Editing a minibinder against a bacterial acyl-CoA dehydrogenase

The target is a bacterial acyl-CoA dehydrogenase, shown here with the sequence: MTTFNYSRPGIAPQALGIAAGALEAAVKYAKERVQFGKTLSSFQGMRWMLAEMALSVEAARGLVYRVACLIDDDPNSTDIPKFASMAKWIASDTAMKVTTDAVQIFGGYGYIREYPVERMMRDAKITQIYKGTNQVQRIIVANQLLK

The starting minibinder has the sequence: MDERKQFKLGVIQAEAAFEGLNVKSEEQDRRRLELMAKTQEYMDMDLSDEEFEAAYDELERALKELRQ

Co-folded model of the target and the binder:
Amino acid sequence: MTTFNYSRPGIAPQALGIAAGALEAAVKYAKERVQFGKTLSSFQGMRWMLAEMALSVEAARGLVYRVACLIDDDPNSTDIPKFASMAKWIASDTAMKVTTDAVQIFGGYGYIREYPVERMMRDAKITQIYKGTNQVQRIIVANQLLK
Amino acid sequence: MDERKQFKLGVIQAEAAFEGLNVKSEEQDRRRLELMAKTQEYMDMDLSDEEFEAAYDELERALKELRQ
Repeated sequence: MTTFNYSRPGIAPQALGIAAGALEAAVKYAKERVQFGKTLSSFQGMRWMLAEMALSVEAARGLVYRVACLIDDDPNSTDIPKFASMAKWIASDTAMKVTTDAVQIFGGYGYIREYPVERMMRDAKITQIYKGTNQVQRIIVANQLLK
Repeated sequence: MDERKQFKLGVIQAEAAFEGLNVKSEEQDRRRLELMAKTQEYMDMDLSDEEFEAAYDELERALKELRQ
């Protein structure tokens, strides 16, 4: 059987890019939007939510770049499939989480189609629900760990 | 193009996206978006090994310049 999907190998960094874009939009919005005479970014709950989003993005970024480094150092490394599976798994889950949080930060405006975060959330979901992809990643990781 | 090359181009795409948090001007943002578009064009092409190395060097230099 032959596959013709040439865009699949880039899902991990693509998902990471979606997450980074959503975080960027949320941070920009929080710095600009004023409620009760203060920017949204001045409220403790907002600051904590944004910090948690940034943490998740950086954790996923680390694993994606670790894979890039492994490929650069030794493209035949037997660790690449394991870490690539982990990278795809965490990056797609992070993209979904961060875009969802960004929509929440926009509140009622997050449902308006002209704001980009709603589209980013739909794109993030696609990176998660490619059939079998995250389930395959779990299998690959488990097989490598328990071998 | 093989999966490893596709992954490396995807990383440049992600790096360019991250630079959106650091953009100081419309010109810098335009250069960032142009880099992302060019990277996508290469990801959609079936580049030879030599073509990939040249493309990757070009994109990596553009990313470095964006960070200046």

Every structure and binding effect below is a computer prediction, not a measurement.

1. What does p.Glu3Asp + p.Phe7Leu + p.Phe18Tyr do to the binder's first helix? The starting design, our baseline, has no reliable placement on the target, so these residues have no known partners. Together the edits are predicted to destabilize the complex. The variant is not reliably placed either, leaving no contacts to explain the loss or single out an edit.

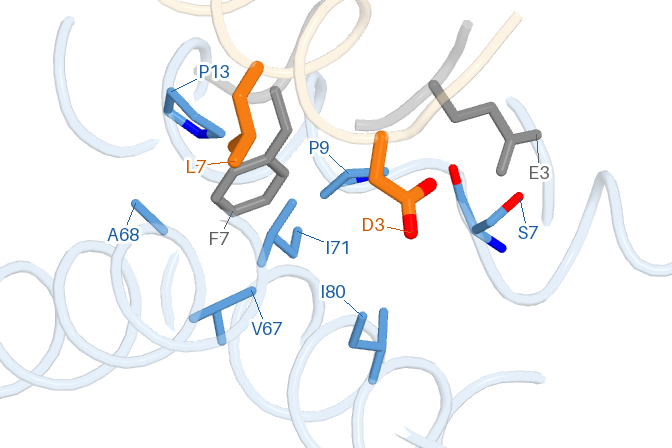
The p.Phe7Leu and p.Glu3Asp edits with target Pro9, Pro13, Val67, Ala68 and Ile71; in close-ups, old side chains are gray, new ones orange and target residues blue. Each close-up shows one of several predicted models, with close polar atoms joined by dashes; the discussion ignores those that don't recur across predictions.

2. How does p.Glu3Ile fare, trading an acid for a branched hydrocarbon? Binder Glu3 has no assignable contacts in the baseline. Predicted binding is reduced. With the pose still uncertain, the cause is hidden, though a preference for glutamate here would fit both trials so far.

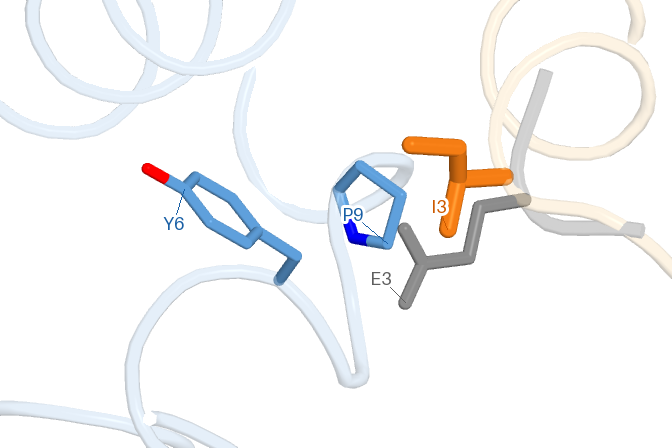
The p.Glu3Ile edit with target Tyr6 and Pro9.

3. What happens when p.Gln6Asp + p.Glu15Gln + p.Phe18Glu redistributes charge along the first helix? None of the old residues has a known partner. The combination lowers predicted binding, and the binder remains unsettled on the target. Swapping an aromatic ring for an acid is a drastic change, but its effect cannot be separated from the other two.

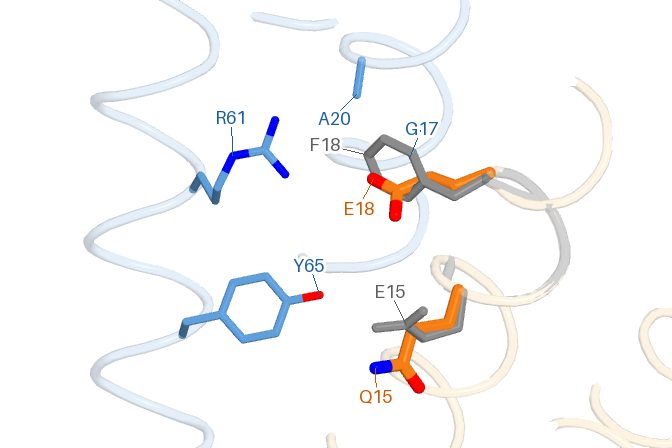
The p.Phe18Glu and p.Glu15Gln edits with target Gly17, Ala20, Arg61 and Tyr65, the old binder laid onto the new pose.

4. What follows from p.Arg67Met, which removes a positive charge near the end of the binder's third helix? Arg67 cannot be tied to any target residue. This edit is predicted to destabilize the complex. No dependable pose emerges, so the structure offers no explanation.

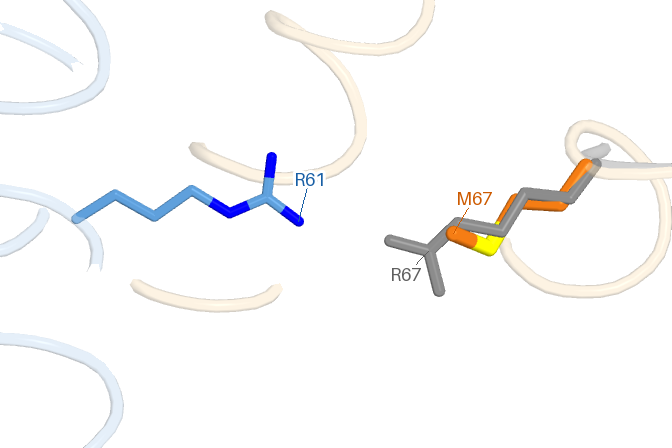
The p.Arg67Met edit with target Arg61.

5. And the same exchange in the second helix, p.Arg32Met? Binder Arg32 likewise has no established contacts. Predicted binding is essentially unchanged. The placement stays uncertain, and the charge seems to matter little at this stage. The baseline is kept.

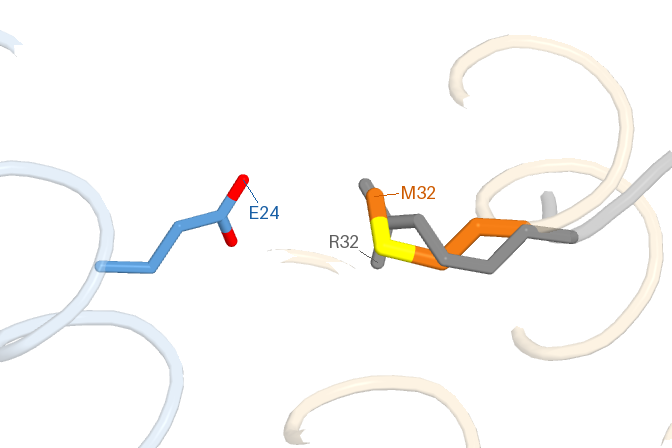
The p.Arg32Met edit with target Glu24.

6. How does the complex respond to p.Glu15Val, a small nonpolar residue in place of an acid? Binder Glu15 has no defined partner in the baseline. Predicted binding stays about the same. The model does now place the binder, with Val15 against target Tyr65, but that brings no clear gain and the edit is not carried forward.

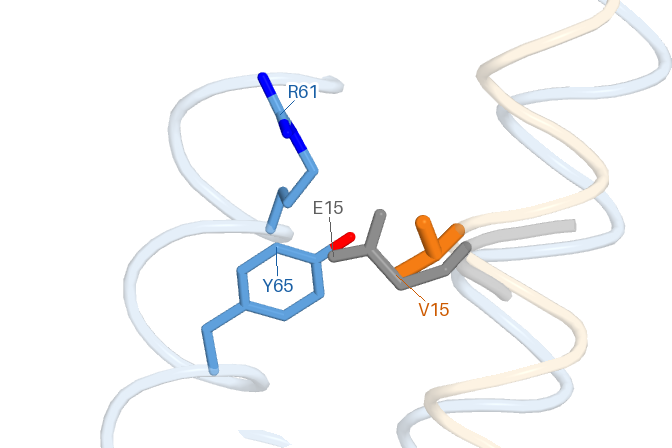
The p.Glu15Val edit with target Arg61 and Tyr65.

7. What does p.Phe18Tyr do on its own? The edit adds a hydroxyl to a binder ring whose surroundings are still undefined. Predicted binding is reduced. There is no trustworthy pose to inspect, but the hydroxyl is the only difference, which suggests that this position prefers a wholly nonpolar ring.

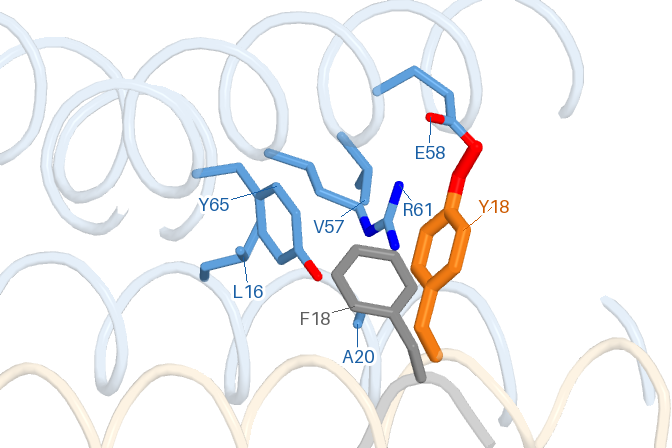
The p.Phe18Tyr edit with target Leu16, Ala20, Val57, Glu58, Arg61 and Tyr65.

8. What comes of p.Leu21Phe, an aromatic ring in place of an aliphatic side chain? Binder Leu21 has no known contacts. The edit is predicted to stabilize the complex, and this variant becomes the baseline. The binder now takes a defined position, with Phe21 lying against target Leu23 and Glu24. The broad ring probably covers the leucine and the hydrocarbon part of the glutamate, helping to anchor this end of the first helix.

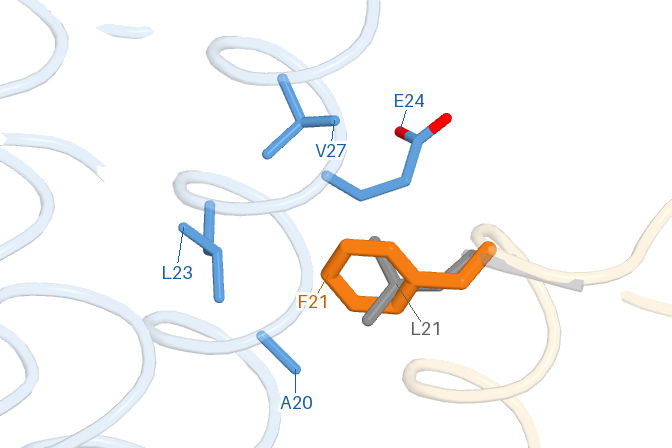
The p.Leu21Phe edit with target Ala20, Leu23, Glu24 and Val27.

9. What is the effect of p.Glu15Gln, which keeps the shape but removes the charge? In the new baseline, binder Glu15 forms a salt bridge with target Arg61, and both hydrogen-bonds to and rests on target Tyr65. Predicted binding is practically unchanged, so Glu15 stays. Gln15 loses both polar interactions but still lies against Tyr65. As with valine earlier, the charge appears dispensable, perhaps because a salt bridge must repay the cost of shedding water.

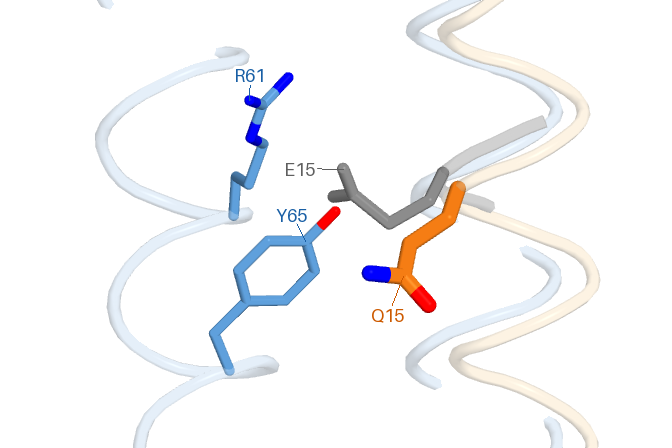
The p.Glu15Gln edit with target Arg61 and Tyr65.

10. Where does p.Gln6Gly + p.Phe7Trp + p.Gln40Glu lead? Binder Gln6 touches target Pro9, and binder Gln40 hydrogen-bonds to target Gln14. Binder Phe7 sits among target Ala12, Pro13, Val64, Val67, Ala68 and Ile71. Predicted binding is improved, and all three edits enter the baseline. Trp7 keeps the old ring's partners, reaches target Ala84 and Ala87, and hydrogen-bonds to the backbone of target Val64. Glu40 gives up its hydrogen bond for packing and a salt bridge with target Arg8. Gly6 only grazes target Pro9 and Gly10, while binder Met1 meets that proline and binder Glu3 hydrogen-bonds to that glycine's backbone. A better-filled hydrophobic pocket, a new charge pair and a closer approach to the target loop could all contribute, and the trial cannot separate them.

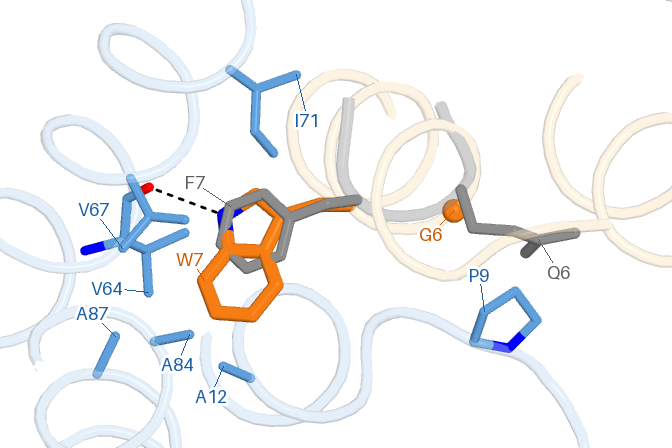
The p.Phe7Trp and p.Gln6Gly edits with target Pro9, Ala12, Val64, Val67, Ile71, Ala84 and Ala87.

11. What about p.Val11Phe, a larger side chain one helical turn from Trp7? Binder Val11 rests against target Tyr65. The edit is predicted to destabilize the complex severely. Phe11 touches target Pro13, Val64, Tyr65 and Ala68, but the whole binder shifts. Binder Trp7, Ala14 and Phe18 pick up contacts, while Met1 and Glu3 leave target Pro9 and Glu3 loses its hydrogen bond to target Gly10. The ring is probably too bulky for the original arrangement, so a residue can gain neighbors at the expense of the interface as a whole.

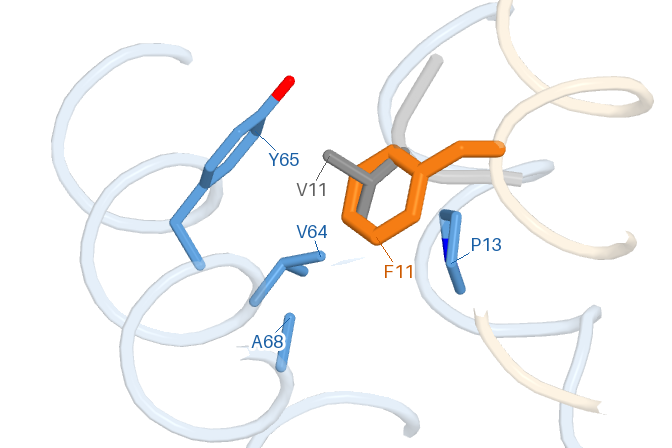
The p.Val11Phe edit with target Pro13, Val64, Tyr65 and Ala68.

12. How does p.Arg4Glu + p.Phe21Trp + p.Asp44Glu play out? Binder Arg4 lies against target Ile71 and Pro75 and hydrogen-bonds to the proline's backbone. Binder Phe21 covers target Leu23, Glu24 and Val27, and binder Asp44 has a hydrogen bond to target Asn5 and a salt bridge to target Arg8. Predicted binding is sharply reduced. Glu4 keeps the packing but cannot donate the hydrogen bond, and Trp21 finds no additional partners. Glu44 keeps the salt bridge but loses Asn5, and binder Glu40 stops packing against target Arg8. The lost polar contacts are plausible causes, although no edit is tested alone.

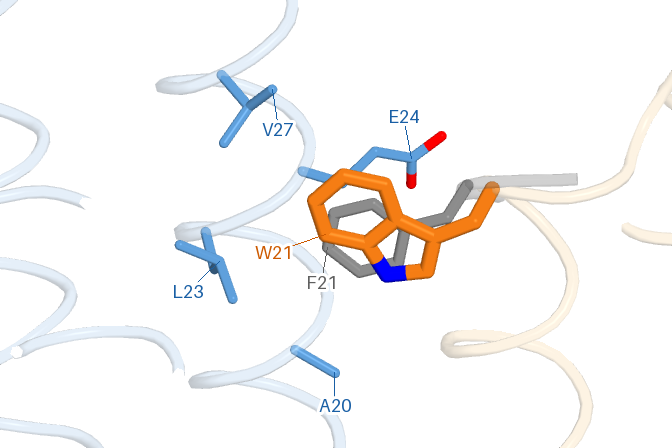
The p.Phe21Trp edit with target Ala20, Leu23, Glu24 and Val27.

13. What does p.Gln13Tyr bring to the middle of the first helix? Binder Gln13 makes no lasting contact with the target. Predicted binding is greatly improved, and the edit joins the baseline. Tyr13 lies against target Gln14 and Gly17. Because glycine has no side chain, it leaves an open patch of helix that a flat ring can plausibly cover. The binder's second helix may benefit too: Glu40 gains a hydrogen bond to target Gln14 and Met43 reaches target Gly10, although binder Val11 parts from target Tyr65.

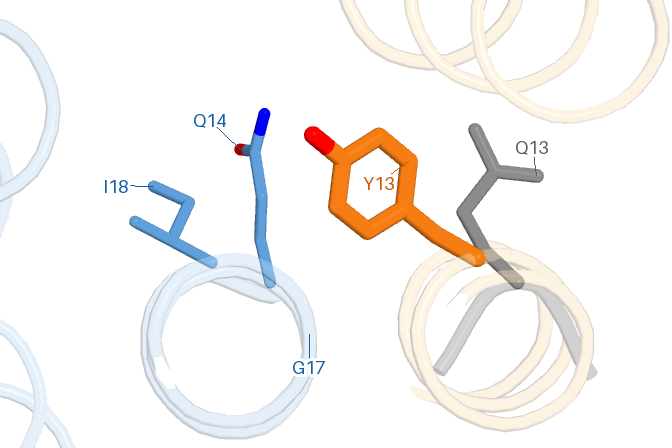
The p.Gln13Tyr edit with target Gln14, Gly17 and Ile18.

14. What results from p.Glu26Asp, which shortens an acid in the second helix? Binder Glu26 has no persistent partner on the target. Predicted binding is about the same, and the baseline stands. Asp26 finds no steady partner either, so a conservative edit here probably has little to disturb.

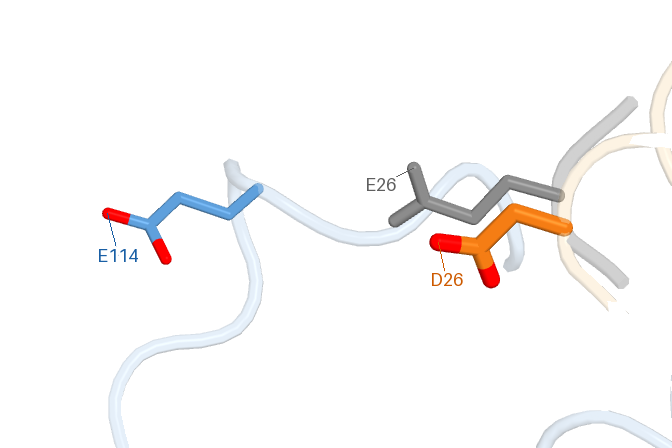
The p.Glu26Asp edit with target Glu114.

15. How does the binder take p.Asp2Asn + p.Glu3Asp + p.Phe18Leu? Binder Asp2 just brushes target Pro9. Binder Glu3 rests on that proline, hydrogen-bonds to the backbone of target Gly10 and forms a salt bridge with target Lys131. Binder Phe18 contacts target Leu16, Ala20, Val57 and Arg61. The set is predicted to destabilize the complex strongly. Asn2 has no steady contact, Asp3 retains only Pro9, and Leu18 retains only Ala20 and Arg61. Binder Met1 and Glu40 also lose packing, on target Pro9 and Arg8 respectively. Aspartate seems too short for the polar partners and leucine too small for the hydrophobic patch, though their shares of the loss are unknown.

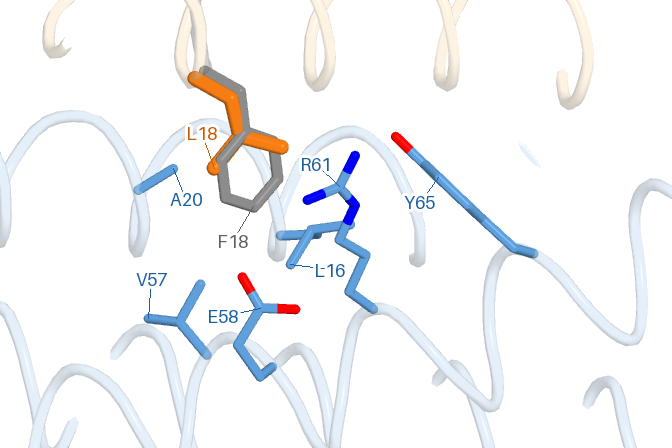
The p.Phe18Leu edit with target Leu16, Ala20, Val57, Glu58, Arg61 and Tyr65.

16. What is the outcome of p.Glu3Asp + p.Trp7Met + p.Arg32Ala? Binder Glu3 holds target Pro9, Gly10 and Lys131, binder Trp7 fills the pocket around target Val64, Val67 and Ile71, and binder Arg32 only skims target Glu24 and Tyr115. Predicted binding falls steeply, and the binder no longer has a reliable placement. A slender methionine may leave the pocket underfilled while aspartate again falls short of its partners. These are likelier causes than losing the peripheral arginine, but the trial does not isolate them.

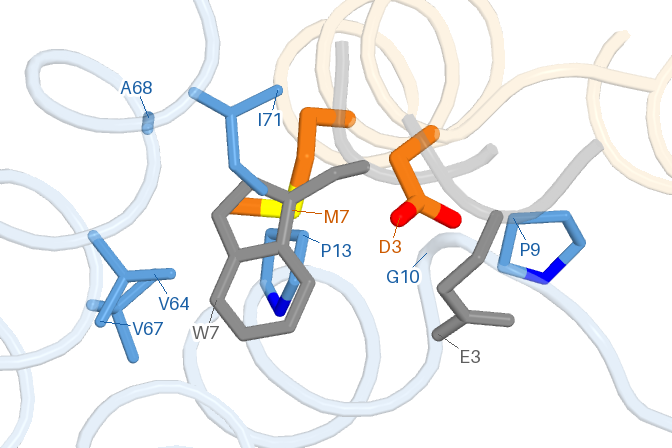
The p.Trp7Met and p.Glu3Asp edits with target Pro9, Gly10, Pro13, Val64, Val67, Ala68 and Ile71.

17. What does p.Glu15Leu make of position 15? In the current baseline, binder Glu15 simply rests against target Tyr65. Predicted binding is reduced. Leu15 makes only a glancing contact with that ring. Valine and glutamine both kept the packing and were tolerated in earlier baselines, so fit against Tyr65 probably matters more than charge or hydrophobicity.

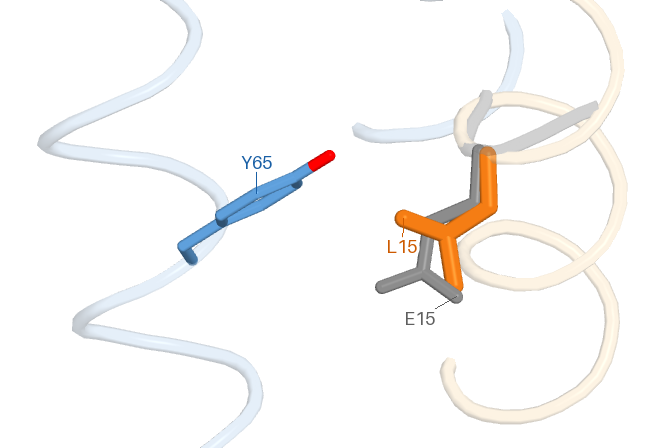
The p.Glu15Leu edit with target Tyr65.

The best design is the baseline from trial 13, carrying p.Gln6Gly + p.Phe7Trp + p.Gln13Tyr + p.Leu21Phe + p.Gln40Glu. Its predicted binding is greatly improved over the start, and its interface is modelled with confidence.

Its sequence is: MDERKGWKLGVIYAEAAFEGFNVKSEEQDRRRLELMAKTEEYMDMDLSDEEFEAAYDELERALKELRQ

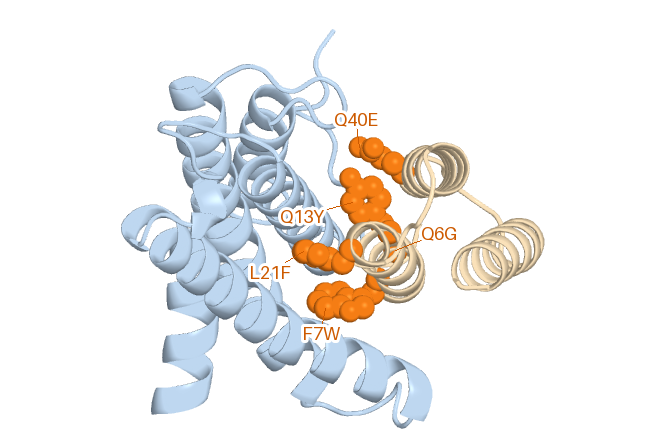
The whole final complex, with the target pale blue, the binder pale orange and the side chains that differ from the start as orange spheres.

What does this target want from a binder? The predictions favor a first helix that presents a row of aromatic side chains. Binder Trp7 fills the hydrophobic pocket running from target Ala12 and Pro13 to Ala84 and Ala87, and binder Tyr13 covers target Gln14 and Gly17. Binder Phe18 spans target Leu16, Ala20, Val57 and Arg61, and binder Phe21 lies over target Leu23, Glu24 and Val27. The gains at positions 13 and 21 come from single edits, whereas the support for Trp7 comes from combinations. Between these rings, the models favor a small residue at binder position 11 and, at position 15, one that stays against target Tyr65.

Around this core, the predictions favor polar side chains that reach specific partners. Binder Glu3 meets target Gly10 and Lys131, binder Arg4 the backbone of target Pro75, and binder Lys8 target Asp72, though Lys8 is never edited. From the second helix, Glu40 and Asp44 pair with target Arg8, with binder Met43 packed alongside.

The single edits predicted to weaken binding are phenylalanine at binder position 11 above all, then isoleucine at 3, leucine at 15, tyrosine at 18 and, for no visible reason, methionine at 67. On the less direct evidence of combined edits, the predictions also argue against shortening Glu3, shrinking the side chains at 7 and 18, or reversing the charge at 4.